The target is the sugar 3,4-ketoisomerase QdtA cupin domain-containing protein from a Candidatus Bathyarchaeota archaeon.

Target sequence: MQVKVITMEPRKEPVKLIIDDRGFLSQIFDGKNDKITFNGLDYLELPKIRRIYLVGNFSKNIIRGMHYHEKEWKYFFVIKGSAKFVVSPEDKPTEKTKIFVLSDKKPEVLIVPPKNYNGWKALEEGTLILGMSNFSLEESLKDDKRIPVTNFLDLFKVKSM

Starting minibinder: SSYTLVNLFLYETKKGAQKLIVIVFDFTDEGVSMRVFNFQFGSDNEPWLFTDEDFRRAFELAQELHREGKSPEEIQRRLREFLESLI

Predicted structure:
Amino acid sequence: MQVKVITMEPRKEPVKLIIDDRGFLSQIFDGKNDKITFNGLDYLELPKIRRIYLVGNFSKNIIRGMHYHEKEWKYFFVIKGSAKFVVSPEDKPTEKTKIFVLSDKKPEVLIVPPKNYNGWKALEEGTLILGMSNFSLEESLKDDKRIPVTNFLDLFKVKSM
Amino acid sequence: SSYTLVNLFLYETKKGAQKLIVIVFDFTDEGVSMRVFNFQFGSDNEPWLFTDEDFRRAFELAQELHREGKSPEEIQRRLREFLESLI
Repeated sequence: MQVKVITMEPRKEPVKLIIDDRGFLSQIFDGKNDKITFNGLDYLELPKIRRIYLVGNFSKNIIRGMHYHEKEWKYFFVIKGSAKFVVSPEDKPTEKTKIFVLSDKKPEVLIVPPKNYNGWKALEEGTLILGMSNFSLEESLKDDKRIPVTNFLDLFKVKSM
Repeated sequence: SSYTLVNLFLYETKKGAQKLIVIVFDFTDEGVSMRVFNFQFGSDNEPWLFTDEDFRRAFELAQELHREGKSPEEIQRRLREFLESLI
């Protein structure tokens, strides 16, 4: 059996807000472009979703991670609030380690390919994250390596502006 | 008190693309807001499950139930029933 291997770097993609009805629908409606797609001609087709979950934190001080998967793809979308994600191919920070901030103020999906340590911290209380994966829970648990966040703690600190 | 309700619809198109519709309702003392996000995996030009009018009707239902003081559980049940009735 031949299996196509899809690889890419972790990255964010914009997500168009279709409707924001906080008062007046007509002010944010664009009848020309009602859907969000990942351009099928510009990149490899992403693996389909087989699991969707919601995750929140009881406190913004909580860091979740680090998780590492050999084969599983994960996609993260912040429904409410904001969060910092740290994504690294190595179990310690290197020049390839990336930091992404996602917020409901600028909708984006974070794409985390396999073979990346990943973790996140909410930046506001009440942050709600939609997690999506091409693996069922059972498959994910069989492909889940975890390490403490210790090597990445400095990257999760919120810096004064 | 404030809270958020999320409705998800995941399906495959005839050409094998996968579509996910995320409908987010935020409830506060000030009122209700609704946001809709469409995710598509793979190329496809089929219409999405819900029209803008369908979303407007769902939003109006959420607003009415909130004004009536219905519980979050009842509002979610009613919203899910309405949206499912359209497919």

All structures and binding effects described here are computed predictions, and however plausible they look, none has been measured.

Round 1 makes the changes Q18D+M34R. In the binder's second strand, Gln18 rests against target Lys48 and Ile49 and hydrogen-bonds to the Ile49 backbone, while in its third strand, Met34 pairs backbones with target Asp21. The variant is far inferior by the score, so the starting design remains the incumbent. The binder docks differently, and Asp18 has no lasting partner. Arg34 forms a salt bridge with target Asp20 and backbone bonds with Arg22 and Phe24, but sits near the positive charge of Arg22. Either that repulsion or the lost glutamine contacts could be responsible.

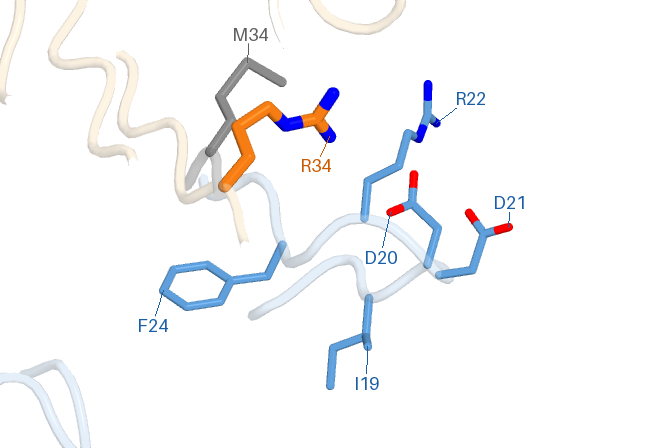
M34R near target Asp20, Asp21, Arg22 and Phe24, with the old side chain gray, the new one orange and target residues blue. Dashes in these pictures mark polar contacts in a single prediction; a bond that most other predictions lack is treated as absent in the text.

Round 2 tries F59L in the binder's helix, where Phe59 leans on target Asp21. Predicted binding is essentially unchanged, and the change is not kept. The pose shifts and Leu59 holds no stable contact, suggesting that the ring's contact with the aspartate is worth little.

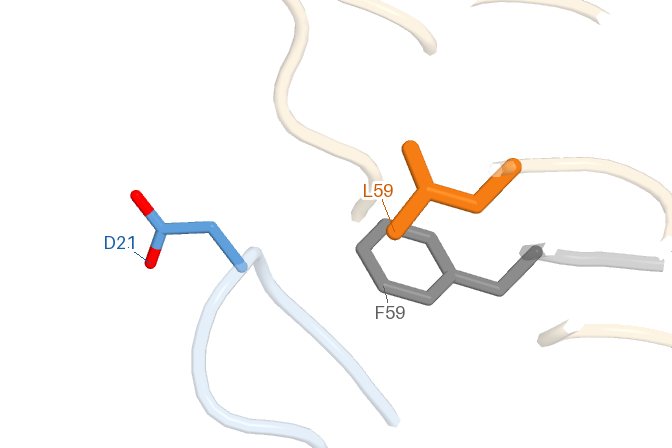
F59L beside target Asp21.

In round 3, Q18Y replaces the glutamine that lies against target Lys48 and bonds to the Ile49 backbone. Predicted binding is greatly reduced. The variant cannot be placed reliably on the target, so its contacts are unknown. A bulky, rigid ring probably cannot reproduce the slender amide's hydrogen bond.

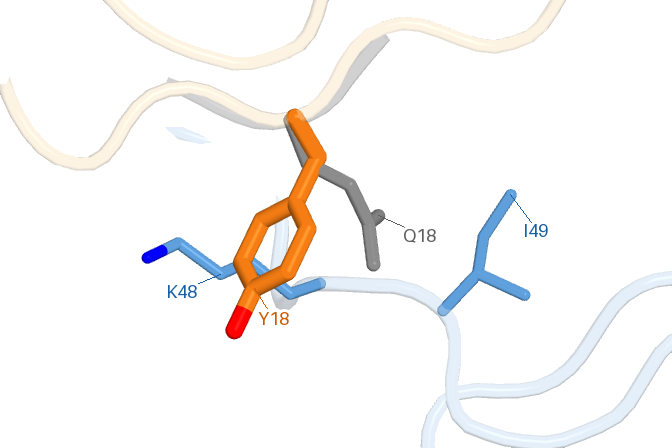
Q18Y superimposed on the incumbent's pose, with target Lys48 and Ile49.

Round 4 tests N38E, at a third-strand asparagine that touches target Ile18. The score is about level, and the incumbent stays. Glu38 only grazes target Gln27, Ile28 and Phe29. As the binder shifts, its Val6 leaves target Ile79, and its Met34 and Val36 lose backbone bonds to target Asp21 and Ile19, apparently at little cost.

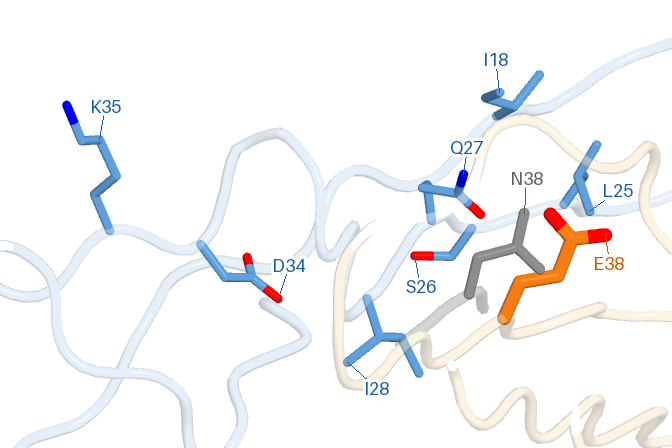
N38E among target residues including Ile18, Gln27 and Ile28.

Round 5 introduces Q40H further along that strand, where Gln40 has no consistent partner on the target. Predicted binding is effectively unchanged, and glutamine is retained. His40 finds no partner either, which may explain the indifference. In the shifted pose, binder Phe41 gains a contact with target Ile36, and binder Ser33 loses one with target Arg22.

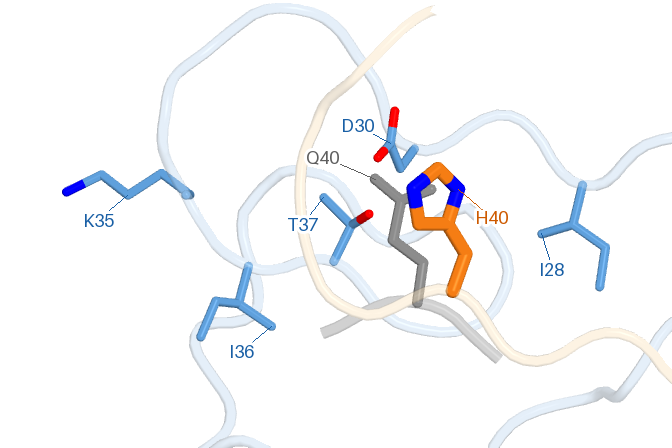
Q40H with target Ile28, Asp30, Lys35, Ile36 and Thr37.

Round 6 makes L20R in the second strand, where Leu20 sits against target Ile52. By the score, the result is far inferior, and no dependable pose emerges. The likely problem is that a charged group replaces a hydrophobic one at a nonpolar contact, where it would be costly to bury.

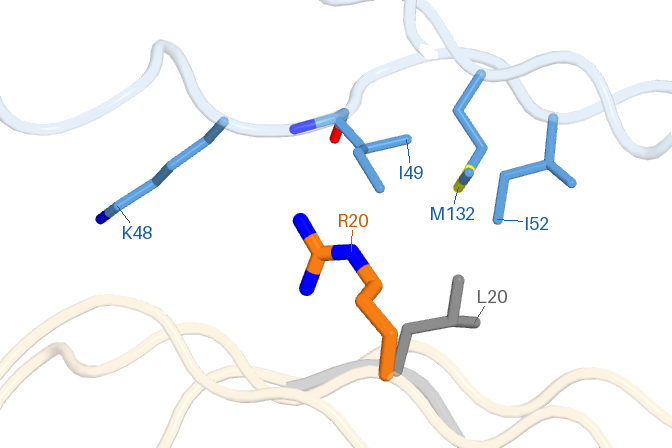
L20R overlaid on the incumbent's pose, near target Lys48, Ile49, Ile52 and Met132.

Round 7 combines E12Q+S33L. Binder Glu12 forms a salt bridge with target Lys48, and binder Ser33 touches target Arg22. The pair leaves predicted binding about the same and is dropped. Neither new residue keeps a contact, while a shift brings binder Phe59 against target Arg22. The salt bridge seems dispensable, as those exposed to water often are.

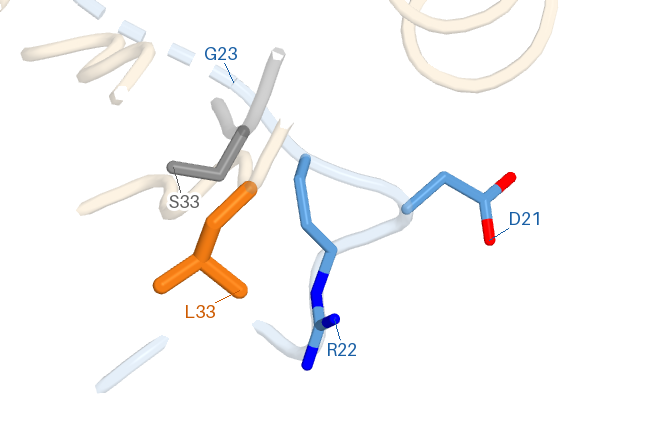
S33L next to target Asp21, Arg22 and Gly23.

In round 8, N38K puts a positive charge in place of the asparagine touching target Ile18. The variant is neither superior nor inferior by the score and is not adopted. Lys38 settles on nothing, and the binder shifts, giving up its Ser33 contact and the backbone bonds to target Asp21 and Ile19. Since glutamate and lysine fare alike, charge appears unimportant here.

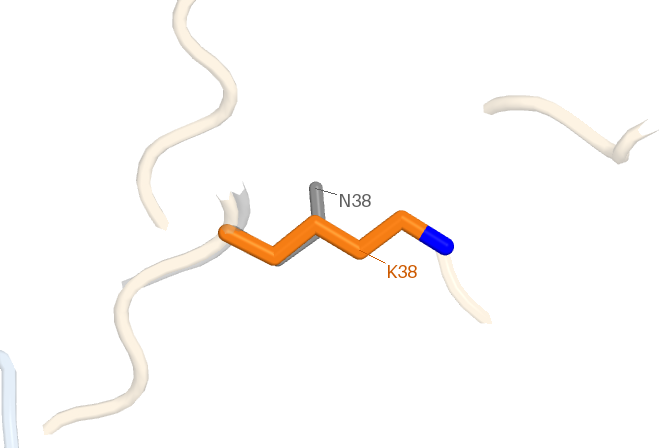
N38K with the old binder superimposed on the new pose, and no target residue near enough to draw.

Round 9 tries L20Y+F37Y. Binder Leu20 contacts target Ile52, and binder Phe37 nestles among target Val15, Leu17, Phe77 and Pro107. Predicted binding is sharply reduced, with no trustworthy pose to inspect. Both sites are hydrophobic and may have trouble accommodating extra bulk and a hydroxyl, but the two effects cannot be separated.

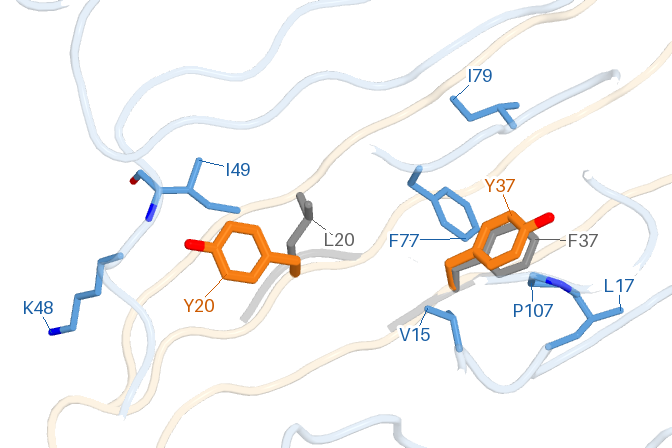
L20Y+F37Y placed on the incumbent's pose, with target residues including Val15, Leu17, Ile49, Phe77 and Pro107.

Round 10 makes L10I in the first strand, where Leu10 just brushes target Ile49 and Ile52. There is no real change in predicted binding, so leucine stays. Ile10 settles against target Ile49, but the shifted binder loses its Ser33 contact and the backbone bonds to target Asp21 and Ile19. These differences may cancel, or may all be minor.

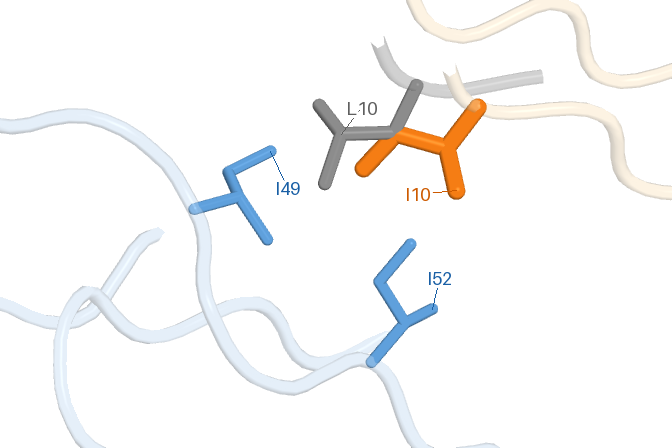
L10I beside target Ile49 and Ile52.

Round 11 tests R35P+F37P in the third strand. Arg35 lies along target Leu17 and hydrogen-bonds to the backbone of target Ile79, while Phe37 occupies the hydrophobic patch around target Phe77. The variant proves far inferior by the score, and its placement is uncertain. Proline lacks a backbone NH and fits poorly in strands, so two of them probably distort this one as well as removing its side-chain contacts.

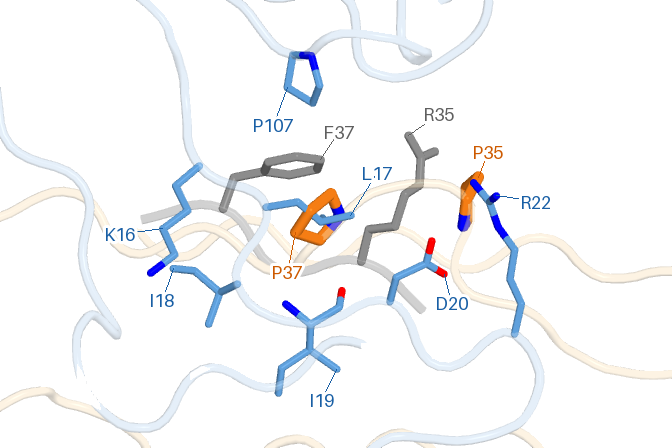
R35P+F37P overlaid on the incumbent's pose, near target residues including Leu17, Ile18, Ile19 and Pro107.

In round 12, F37N alone replaces the ring that meets target Val15, Leu17, Phe77 and Pro107. Predicted binding is reduced, and the starting design is still the incumbent. In a different pose, Asn37 hydrogen-bonds to target Ser26 and touches both it and Phe77. A small polar amide seems a poor substitute for a ring that covers several nonpolar side chains.

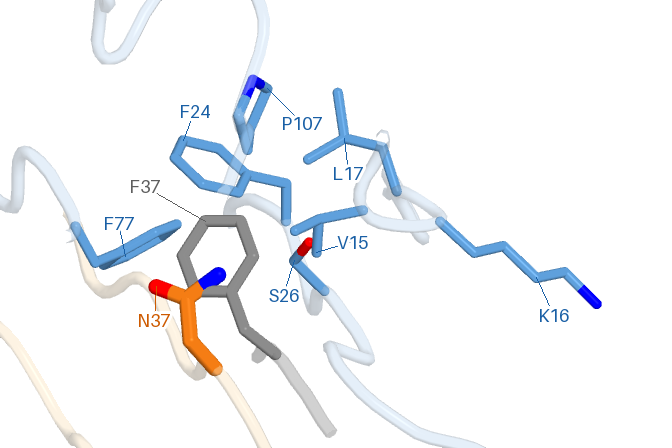
F37N among target residues including Val15, Leu17, Ser26, Phe77 and Pro107.

Round 13 combines V32Y+S43P. Val32, in the binder's third strand, only skims target Asp21 and Arg22, and Ser43, in a binder loop, has no regular contact. Predicted binding is improved, and this variant becomes the incumbent. With a shift in pose, Tyr32 rests on target Phe24 and pairs backbones with Gly23, Pro43 lies against target Tyr43, and binder Arg35 reaches target Asp20. Both changes add contact with an aromatic ring, and proline may also stiffen the loop, but neither can be credited alone.

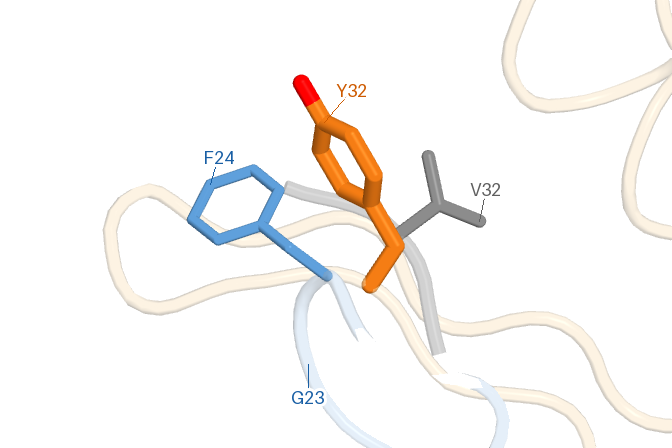
V32Y with target Gly23 and Phe24.

Round 14 applies Q40H+F59N to this new incumbent. Binder Gln40 now touches target Tyr43 and pairs backbones with Leu44, while binder Phe59 leans on target Asp21. The score marks the variant as far inferior, and it is discarded. His40 bonds instead to the backbone of target Phe29 and Gly31, and Asn59 to that of target Arg22. The third strand picks up contacts with target Phe24 and Ser26, while its Tyr32 loses the bond to target Gly23. This rearrangement may be the cause. Q40H is neutral in round 5, but Gln40 has no contacts to lose there, so the blame cannot simply go to F59N.

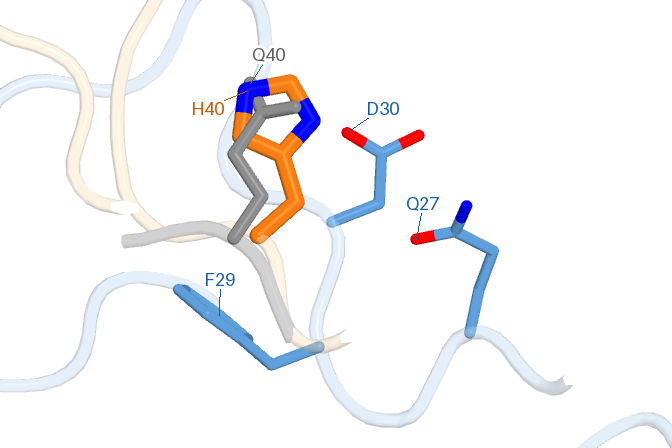
Q40H with the old binder superimposed on the new pose, near target Gln27, Phe29 and Asp30.

Round 15 tries D52A in the helix, where Asp52 makes only glancing contact with target Gly31. Predicted binding is about unchanged, and the incumbent stands. Ala52 is similarly peripheral, just reaching target Ile19 and Phe29, so there is probably little to gain or lose.

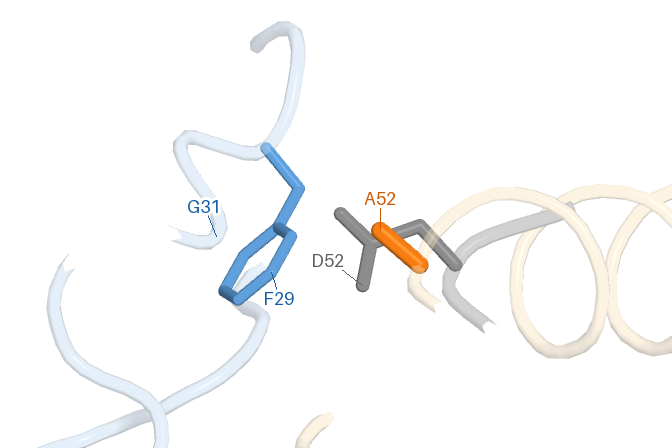
D52A near target Phe29 and Gly31.

Round 16 makes Q18Y+Y32V. Binder Gln18 holds target Lys48 and Ile49, and binder Tyr32, here returned to its starting valine, engages target Gly23 and Phe24. Predicted binding is much reduced. The binder adopts another pose, in which neither new residue has a lasting contact. Q18Y causes a large drop by itself in round 3, so this result says little about the worth of Tyr32.

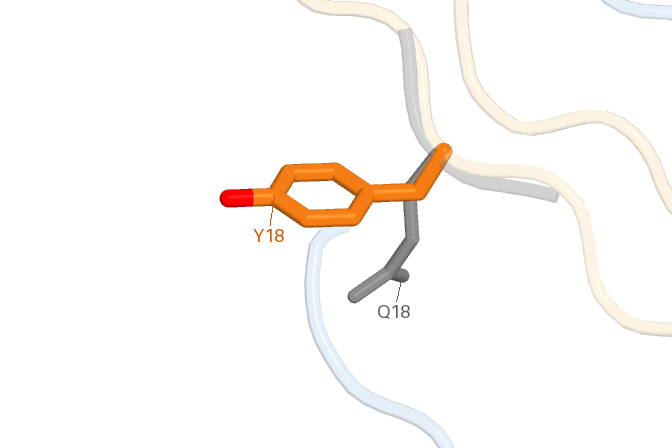
Q18Y with the old binder overlaid on the new pose, and no target residue within drawing distance.

In round 17, N38G removes the side chain that touches target Ile18. The variant is superior by the score and takes over as incumbent. Gly38 pairs backbones with target Asn39, and the pose shifts, releasing binder Tyr32, Ser33 and Arg35 from target Gly23, Arg22 and Asp20, respectively. Glycine usually destabilizes a strand, but here it may allow a close backbone approach that asparagine, glutamate and lysine do not.

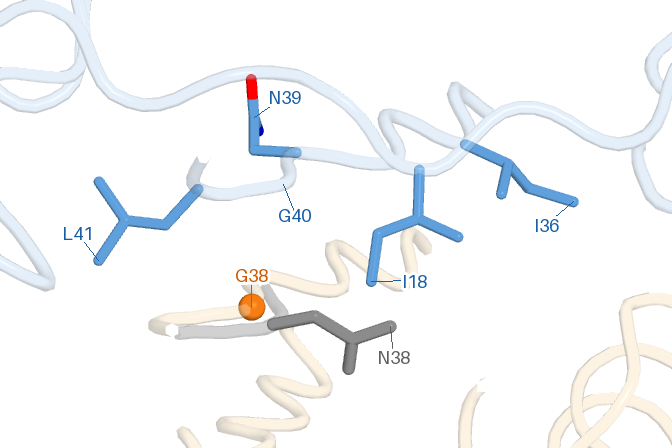
N38G with target Ile18, Ile36, Asn39, Gly40 and Leu41.

Round 18 tests G38Y, at the glycine now bonded to the backbone of target Asn39. Predicted binding is reduced, so glycine is kept. Tyr38 makes no persistent contact, although the shifted binder forms a salt bridge from its Glu12 to target Lys48 and lays its Arg35 against target Ile19. The loss of the backbone bond fits the idea that a side chain here obstructs pairing.

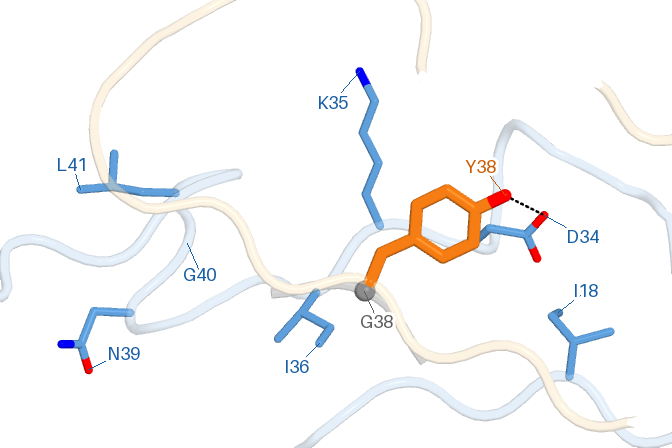
G38Y among target residues including Ile18, Ile36, Asn39 and Gly40.

The best design is that of round 17, carrying V32Y+N38G+S43P. It is far superior to the start by the score, and its interface is predicted with confidence.

Final sequence: SSYTLVNLFLYETKKGAQKLIVIVFDFTDEGYSMRVFGFQFGPDNEPWLFTDEDFRRAFELAQELHREGKSPEEIQRRLREFLESLI

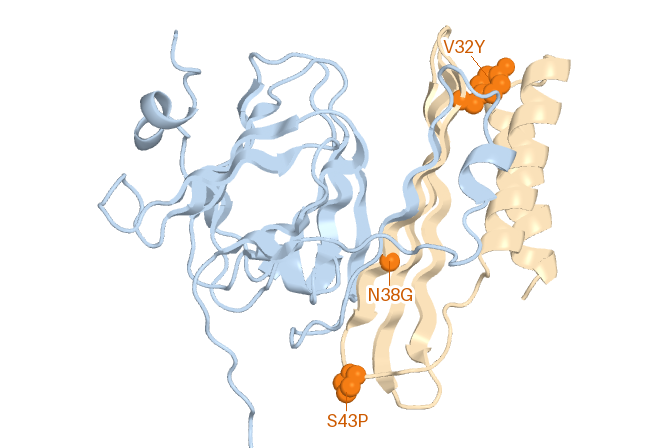
The whole final complex, with the target pale blue, the binder pale orange and the side chains that differ from the start as orange spheres.

The predictions favor a binder whose third strand and following loop pair backbones with the target. In the final model, binder Met34, Val36 and Gly38 bond along target Lys35, Thr37 and Asn39, and binder Gln40 and Gly42 bond to target Leu44. Glycine is the preferred residue among those tried at binder position 38. Binder Tyr32 and Pro43 are favored as a pair, ending up against target Asp34 and Tyr43.

Nonpolar side chains cover the target's hydrophobic surface. Binder Phe37 and Phe39 share target Val15 and Phe77, binder Phe41 meets target Leu46, Ile49 and Tyr75, and binder Leu20 rests on target Ile52. Among polar contacts, the predictions favor glutamine at binder position 18, bonded to the target's Ile49 backbone. Binder Thr4 and Asp26 also engage target Lys80, though they, like Phe39 and Phe41, are never varied.

The changes to avoid, by these predictions, are tyrosine at binder position 18, arginine at 20, a small polar residue at 37 and a bulky ring in place of Gly38. The combinations Q18D+M34R, L20Y+F37Y, R35P+F37P and Q40H+F59N are also strongly disfavored. The changes tried at binder positions 10, 12, 33 and 52 make little difference, so the priority is to preserve Gln18, the hydrophobic contacts and an unobstructed third-strand backbone.